The target was the molybdopterin synthase sulfur carrier subunit from Alphaproteobacteria.

Target sequence: MKVFVRVLGFSNIDTIGLGPTGESYIQIPIGTSLSEFIAQLPIPNSSPAILVNGSTIPPEKRASRLLLDKDEITIFPALKGGNLFFKLPKICSID

Starting nanobody, numbered sequentially along the chain: DVQLVESGGGLVQPGGSLRLSCAASESIAGIEYMAWYRQGPGEQRELVAVINTDGDTSYADSVKGRFTISRDNAKNMVYLLMSNLRPEDTAVYYCNRPDRRPWGQGTQVTVSS

Every structure and binding outcome described here was computed, and none was measured in an experiment.

The first variant carried D56→K in CDR2 and came out behind the starting nanobody, the initial reference, in the prediction. D56 had rested against target L79, K80 and G81, whereas the lysine variant could not be placed on the target with confidence. A positive charge beside target K80 may have been unhelpful in this setting, but there was no reliable structure to confirm it.

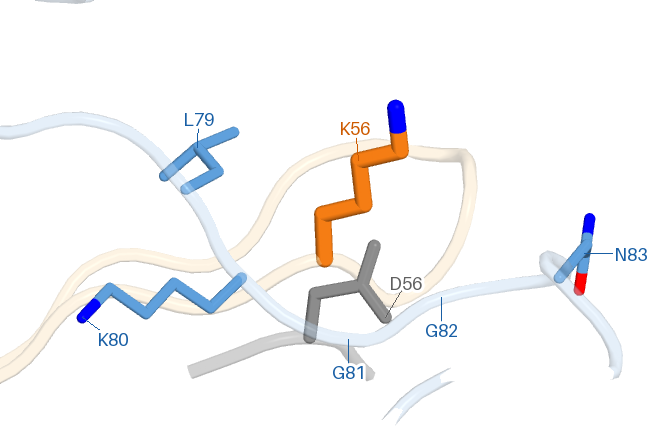
Binder D56→K beside target L79, K80 and G81, with the old side chain in gray, the new one in orange and target residues in blue. Only one of the repeated predictions is pictured each time, with dashes for its possible hydrogen bonds; only those that persist from model to model count as bonds in the text.

V50→H, also in CDR2, was strongly disfavored by the calculation. The valine had made a nonpolar contact with target L79, and with histidine no dependable binding arrangement emerged. A larger, more polar ring was probably a poor partner for that leucine.

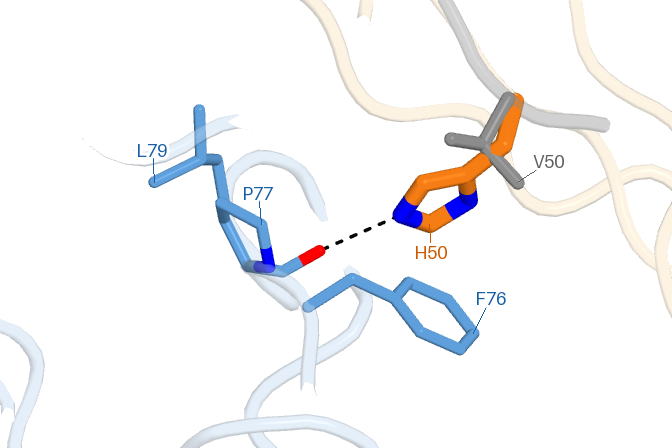
Binder V50→H with target F76, P77 and L79.

With D56→L + S58→Q + D99→V, predicted affinity decreased sharply. In the reference, binder D56 and S58 both touched target L79, while D99 in CDR3 lay against target L51 and T74 and hydrogen-bonded through its backbone to target R6. The variant's placement was uncertain, and with two loops altered together the loss could not be assigned to one mutation.

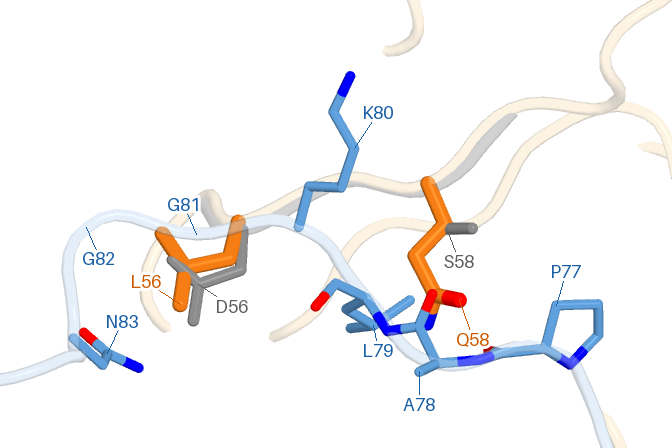
Binder D56→L and S58→Q, laid onto the reference pose, near target P77, L79 and K80.

D54→E + D56→Y + S58→I made the modelled interaction much weaker. Binder D54 had no stable contact with the target, so suspicion fell more naturally on positions 56 and 58, where small polar residues next to target L79 became bulkier. That remained a guess, since the mutations came together and gave no trustworthy complex.

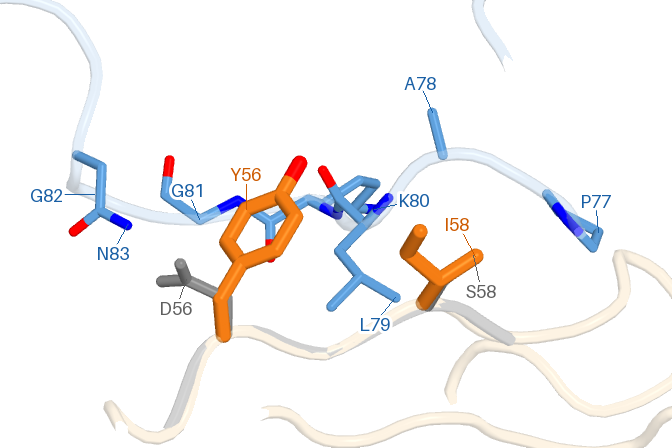
Binder D56→Y and S58→I, superimposed on the reference pose, along target P77 to N83.

The CDR3 mutation P98→L was disfavored by the calculation. The proline had sat against the ring of target F76, and the leucine variant did not settle into a clear binding mode. Leucine is ordinarily a reasonable neighbor for phenylalanine, so the original contact did not explain the result.

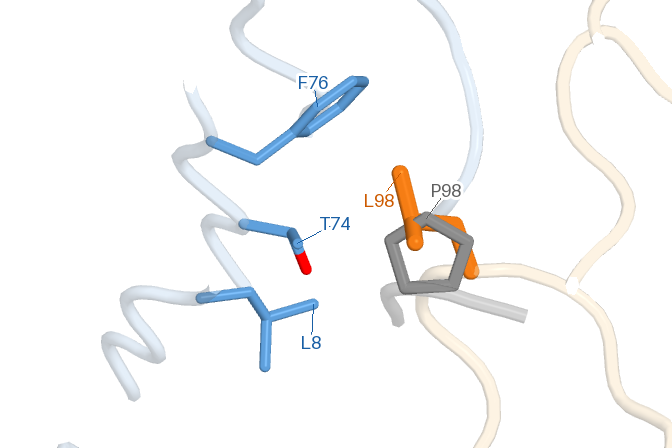
Binder P98→L with target L8, T74 and F76.

Predicted affinity decreased with Y33→M in CDR1. The tyrosine had spanned a hydrophobic patch formed by target L51, F76 and L79. Methionine is nonpolar, but its thin, flexible chain may have covered that patch less well than a flat ring. Its own contacts could not be established.

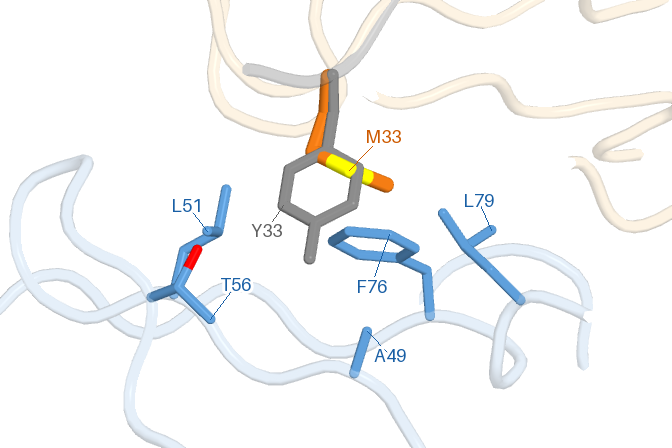
Binder Y33→M, laid onto the reference pose, facing target L51, F76 and L79.

Next came V50→N, which finished far behind the reference in the prediction. Asparagine is close to valine in size, but it offered an amide where target L79 had met hydrocarbon, and the variant had no convincing docked position. Together with the histidine result, this suggested that polarity was costly at binder position 50.

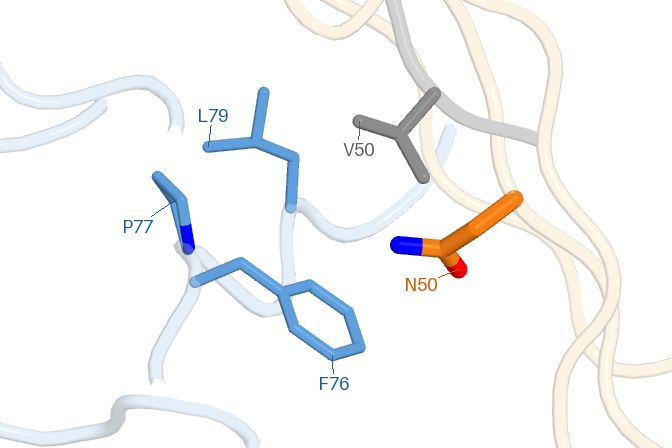
Binder V50→N next to target F76, P77 and L79.

The modelled interaction became much weaker with Y33→L. No reliable structure showed whether leucine could take over the tyrosine's contacts with target L51, F76 and L79. As with methionine, hydrophobicity alone appeared insufficient, which pointed to the reach or shape of the tyrosine.

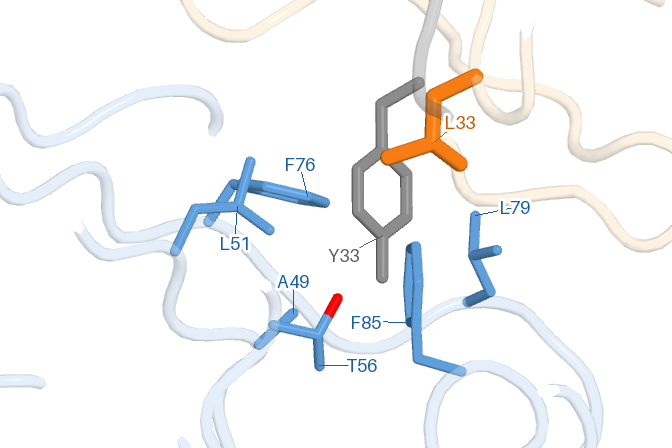
Binder Y33→L among target A49, L51, F76 and L79.

V50→L + N52→F + R101→Y came out behind in the prediction. Binder V50 and N52 had both contacted target L79. Binder R101 had a mixed role, forming a salt bridge with target E23 while lying against the like-charged target R6. Tyrosine would remove the attraction along with the repulsion, and the larger CDR2 residues might crowd the target leucine, but the variant's geometry was too uncertain to separate these effects.

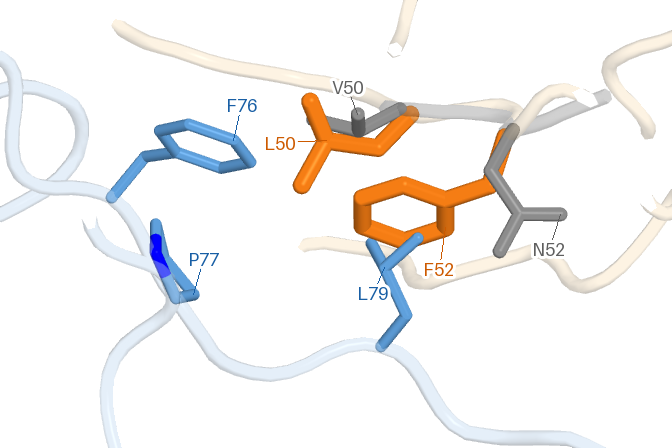
Binder V50→L and N52→F, overlaid on the reference pose, with target F76, P77 and L79.

The calculation heavily disfavored E32→L + V50→F + N52→H. Binder E32 had hydrogen-bonded to target T56, which a leucine side chain cannot do, and rings replaced both compact residues beside target L79. Either the missing bond or crowding could have contributed, and no credible complex was available to distinguish them. The starting nanobody remained the reference.

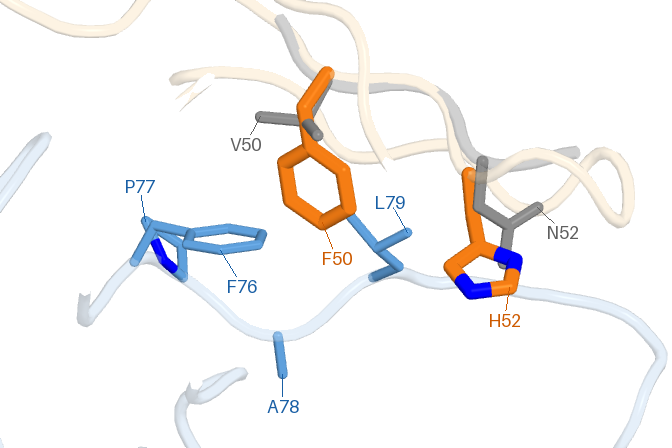
Binder V50→F and N52→H, laid onto the reference pose, beside target F76 to L79.

With D56→K + S58→F + D99→E, predicted affinity increased greatly. Where binder S58 had touched only target L79, F58 also reached target G9 and P77. Binder K56 lay along target L79 and K80. Binder E99 kept the backbone hydrogen bond to target R6 and the contact with L51, while trading target T74 for G54.

The broader nonpolar contact of F58 was a plausible source of the gain, since aromatic rings fit well against proline and the exposed backbone of glycine. No variant isolated it, however. D56→K had been unfavorable alone, so its cost was either outweighed or changed by the accompanying mutations. All three were carried forward in the new reference.

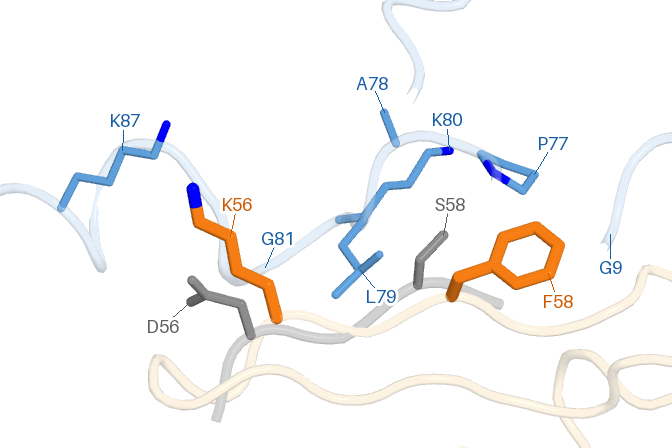
Binder D56→K and S58→F with target G9, P77, L79 and K80.

E32→N + F58→Y + R101→D fell far behind this reference in the prediction. The mutations shortened the residue that bonded to target T56 and added a hydroxyl to the ring lying against target G9, P77 and L79. They also reversed the charge at binder position 101, which no longer had a persistent target contact. The variant could not be positioned reliably, leaving the cause unresolved.

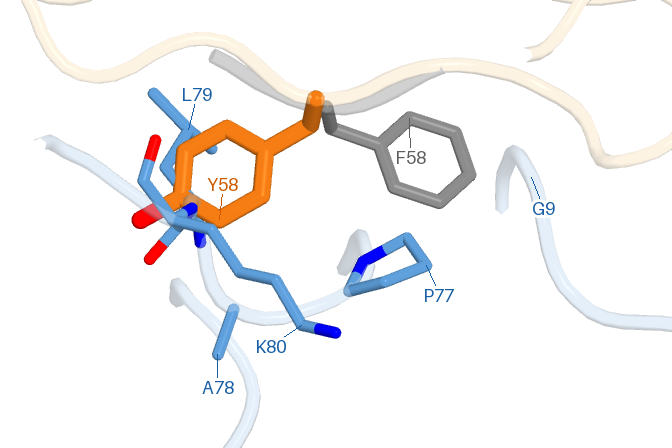
Binder F58→Y, superimposed on the reference pose, near target G9, P77 and L79.

Y33→I produced a large decrease in predicted affinity. The tyrosine still covered target L51, F76 and L79 in the reference, and the isoleucine variant yielded no well-defined complex. Another aliphatic side chain had thus failed to replace it, strengthening the inference that this patch suited a broad aromatic residue.

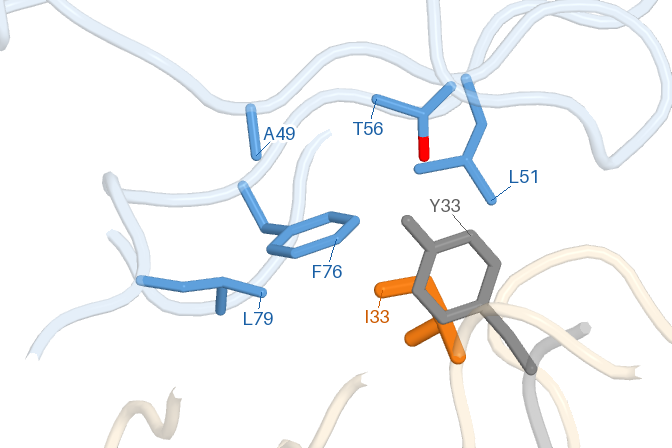
Binder Y33→I facing target L51, F76 and L79.

For I51→F + K56→T + E99→L, the modelled interaction was much weaker. Binder I51 had only grazed target L79, K56 had run alongside target L79 and K80, and E99 had met target R6, L51 and G54. The bond to R6 used the binder's backbone, so leucine could in principle have kept it. With the new arrangement uncertain, the contacts offered no clear explanation.

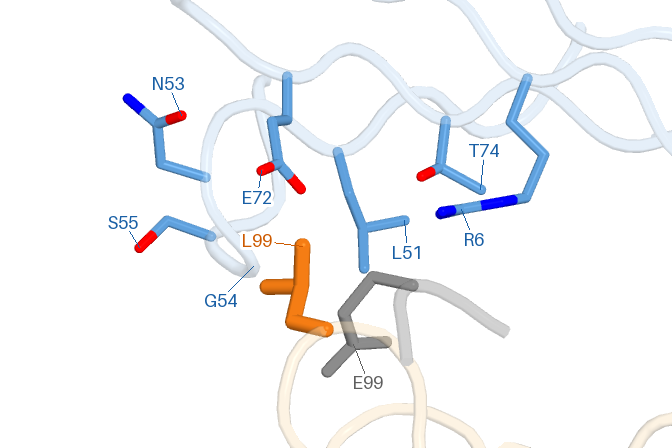
Binder E99→L, laid onto the reference pose, near target R6, L51, G54 and T74.

The single mutation F58→L was strongly disfavored by the calculation. Leucine still touched target P77 and L79 and picked up F76, but it lost target G9. Binder framework residue L47 also lost its contact with that glycine. This variant isolated the value of phenylalanine at position 58 and suggested that its ring helped seat the binder against the target's G9 loop.

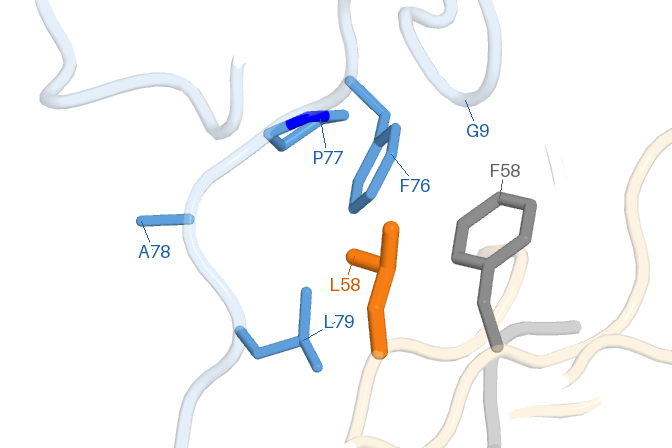
Binder F58→L with target G9, F76, P77 and L79.

Predicted affinity dropped steeply with T57→S + F58→I + P98→N. Binder T57 had shared a backbone-to-backbone hydrogen bond with target K80, which serine could also form in principle. The other mutations removed the ring next to target G9 and put a polar amide beside target F76. The loss was consistent with the F58→L result, although no dependable structure was obtained to test that reading.

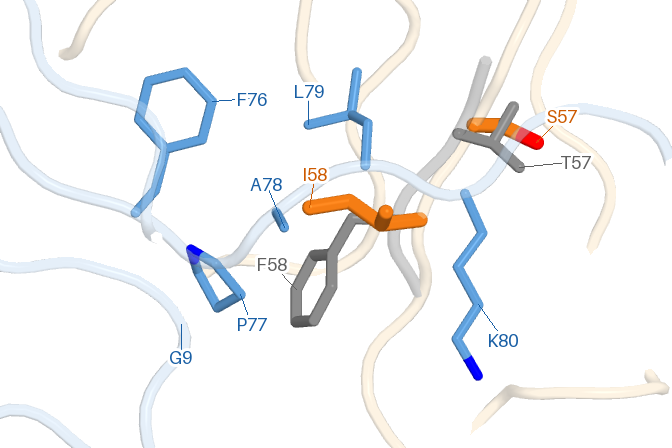
Binder T57→S and F58→I, overlaid on the reference pose, near target G9, P77, L79 and K80.

P98→M came out ahead in the prediction. Methionine preserved the contact with target F76, and its backbone now hydrogen-bonded to target R6 and T74. Elsewhere, binder Y37 gained a hydrogen bond to target R6, while binder R100 gained a contact with target F4 and a hydrogen bond to target Y25.

Replacing proline frees the backbone, which may have let CDR3 settle against the target's strands. That could not be the whole explanation, because leucine had been disfavored here in the starting nanobody. The unbranched methionine side chain, or the mutations acquired since, probably mattered too. M98 joined K56, F58 and E99 in the reference.

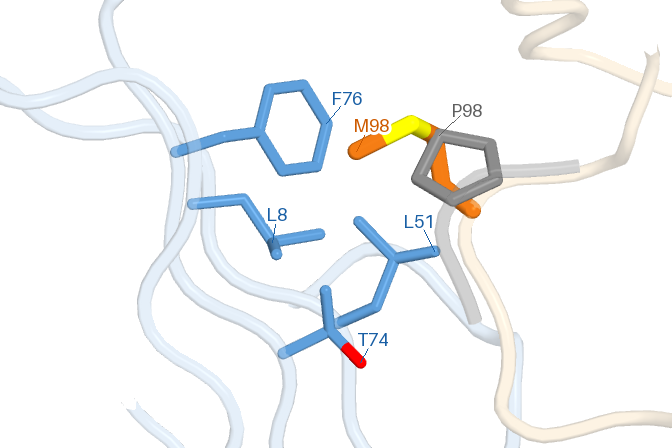
Binder P98→M with target L8, L51, T74 and F76.

Y33→L + T57→I + F58→Y weakened the modelled interaction considerably. Binder L33 kept target L51 and F76 but no longer reached L79. Binder Y58 hydrogen-bonded to the backbone of target G9 and stayed against P77, yet it also lost target L79. The backbone bond from binder position 57 to target K80 survived, whereas binder Y37 lost its bond to target R6 and binder R100 lost a contact with target E72. The new hydrogen bond apparently did not make up for these losses, although no single mutation could be blamed.

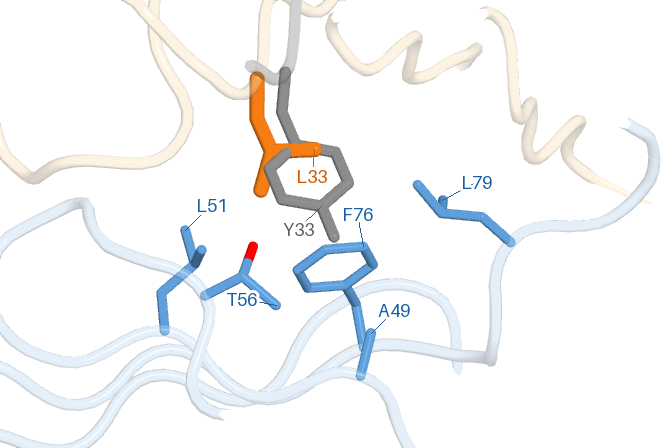
Binder Y33→L beside target L51, T56, F76 and L79.

Y33→F + G55→A + F58→M was disfavored by a wide margin in the calculation. Phenylalanine retained a ring at the position facing target L51, F76 and L79, while binder G55 had only brushed target G82. Methionine removed the ring that had met target G9, P77 and L79, which could have been enough to account for the loss. Since the mutations came together and the binding mode was unresolved, the importance of the Y33 hydroxyl stayed unknown.

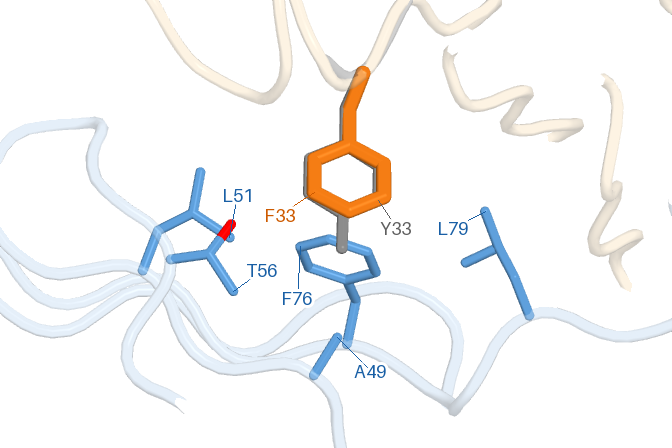
Binder Y33→F, laid onto the reference pose, with target L51, F76 and L79.

The best design overall carried D56→K + S58→F + P98→M + D99→E. It came out far ahead of the starting nanobody in the prediction, and its interface was modelled with moderate confidence.

Final sequence: DVQLVESGGGLVQPGGSLRLSCAASESIAGIEYMAWYRQGPGEQRELVAVINTDGKTFYADSVKGRFTISRDNAKNMVYLLMSNLRPEDTAVYYCNRMERRPWGQGTQVTVSS

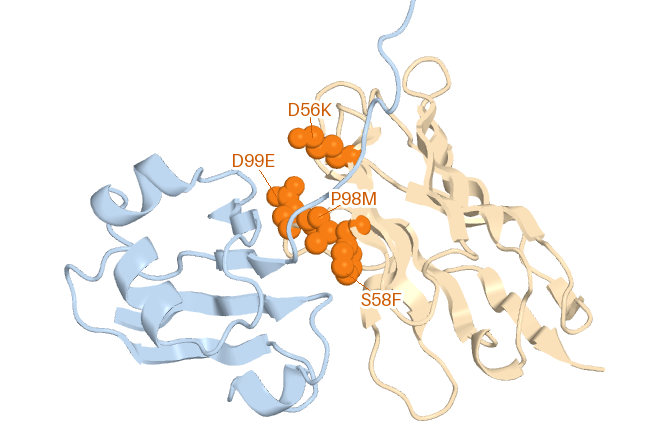
The whole final complex, with the target in pale blue, the binder in pale orange and the side chains that differ from the start as orange spheres.

Taken together, the predictions favored a binder that covered the target's nonpolar surface around L51, F76, P77 and especially L79. The clearest preferences were tyrosine at binder position 33, spanning target L51, F76 and L79, and phenylalanine at 58, linking target G9, P77 and L79. A compact nonpolar valine was preferred at 50. Binder N52 and K56 completed the surroundings of target L79, with K56 extending along target K80 to G82, although that lysine was favored only in the company of F58 and E99.

Along the target's strands, the calculation favored methionine at binder position 98, with its side chain against target F76 and its backbone bonded to target R6 and T74. Binder Y37 and the backbone of E99 also bonded to target R6, and binder R100 met target F4, Y25 and E72. Further hydrogen bonds joined binder E32 to target T56 and the backbone of binder T57 to that of target K80. In the framework, L47 rested on target L8 and G9, and Q44 on target T21. None of these supporting positions was tested alone.

The predictions argued against aliphatic replacements for binder Y33 or F58, polar residues at 50 and, at least in the starting nanobody, leucine at 98. Larger residues at 50 and 52 together, and tyrosine at 58, appeared only in disfavored combinations, so the evidence against them was less direct. Where the modelled interface used an aromatic ring, a side chain that was merely hydrophobic did not take its place.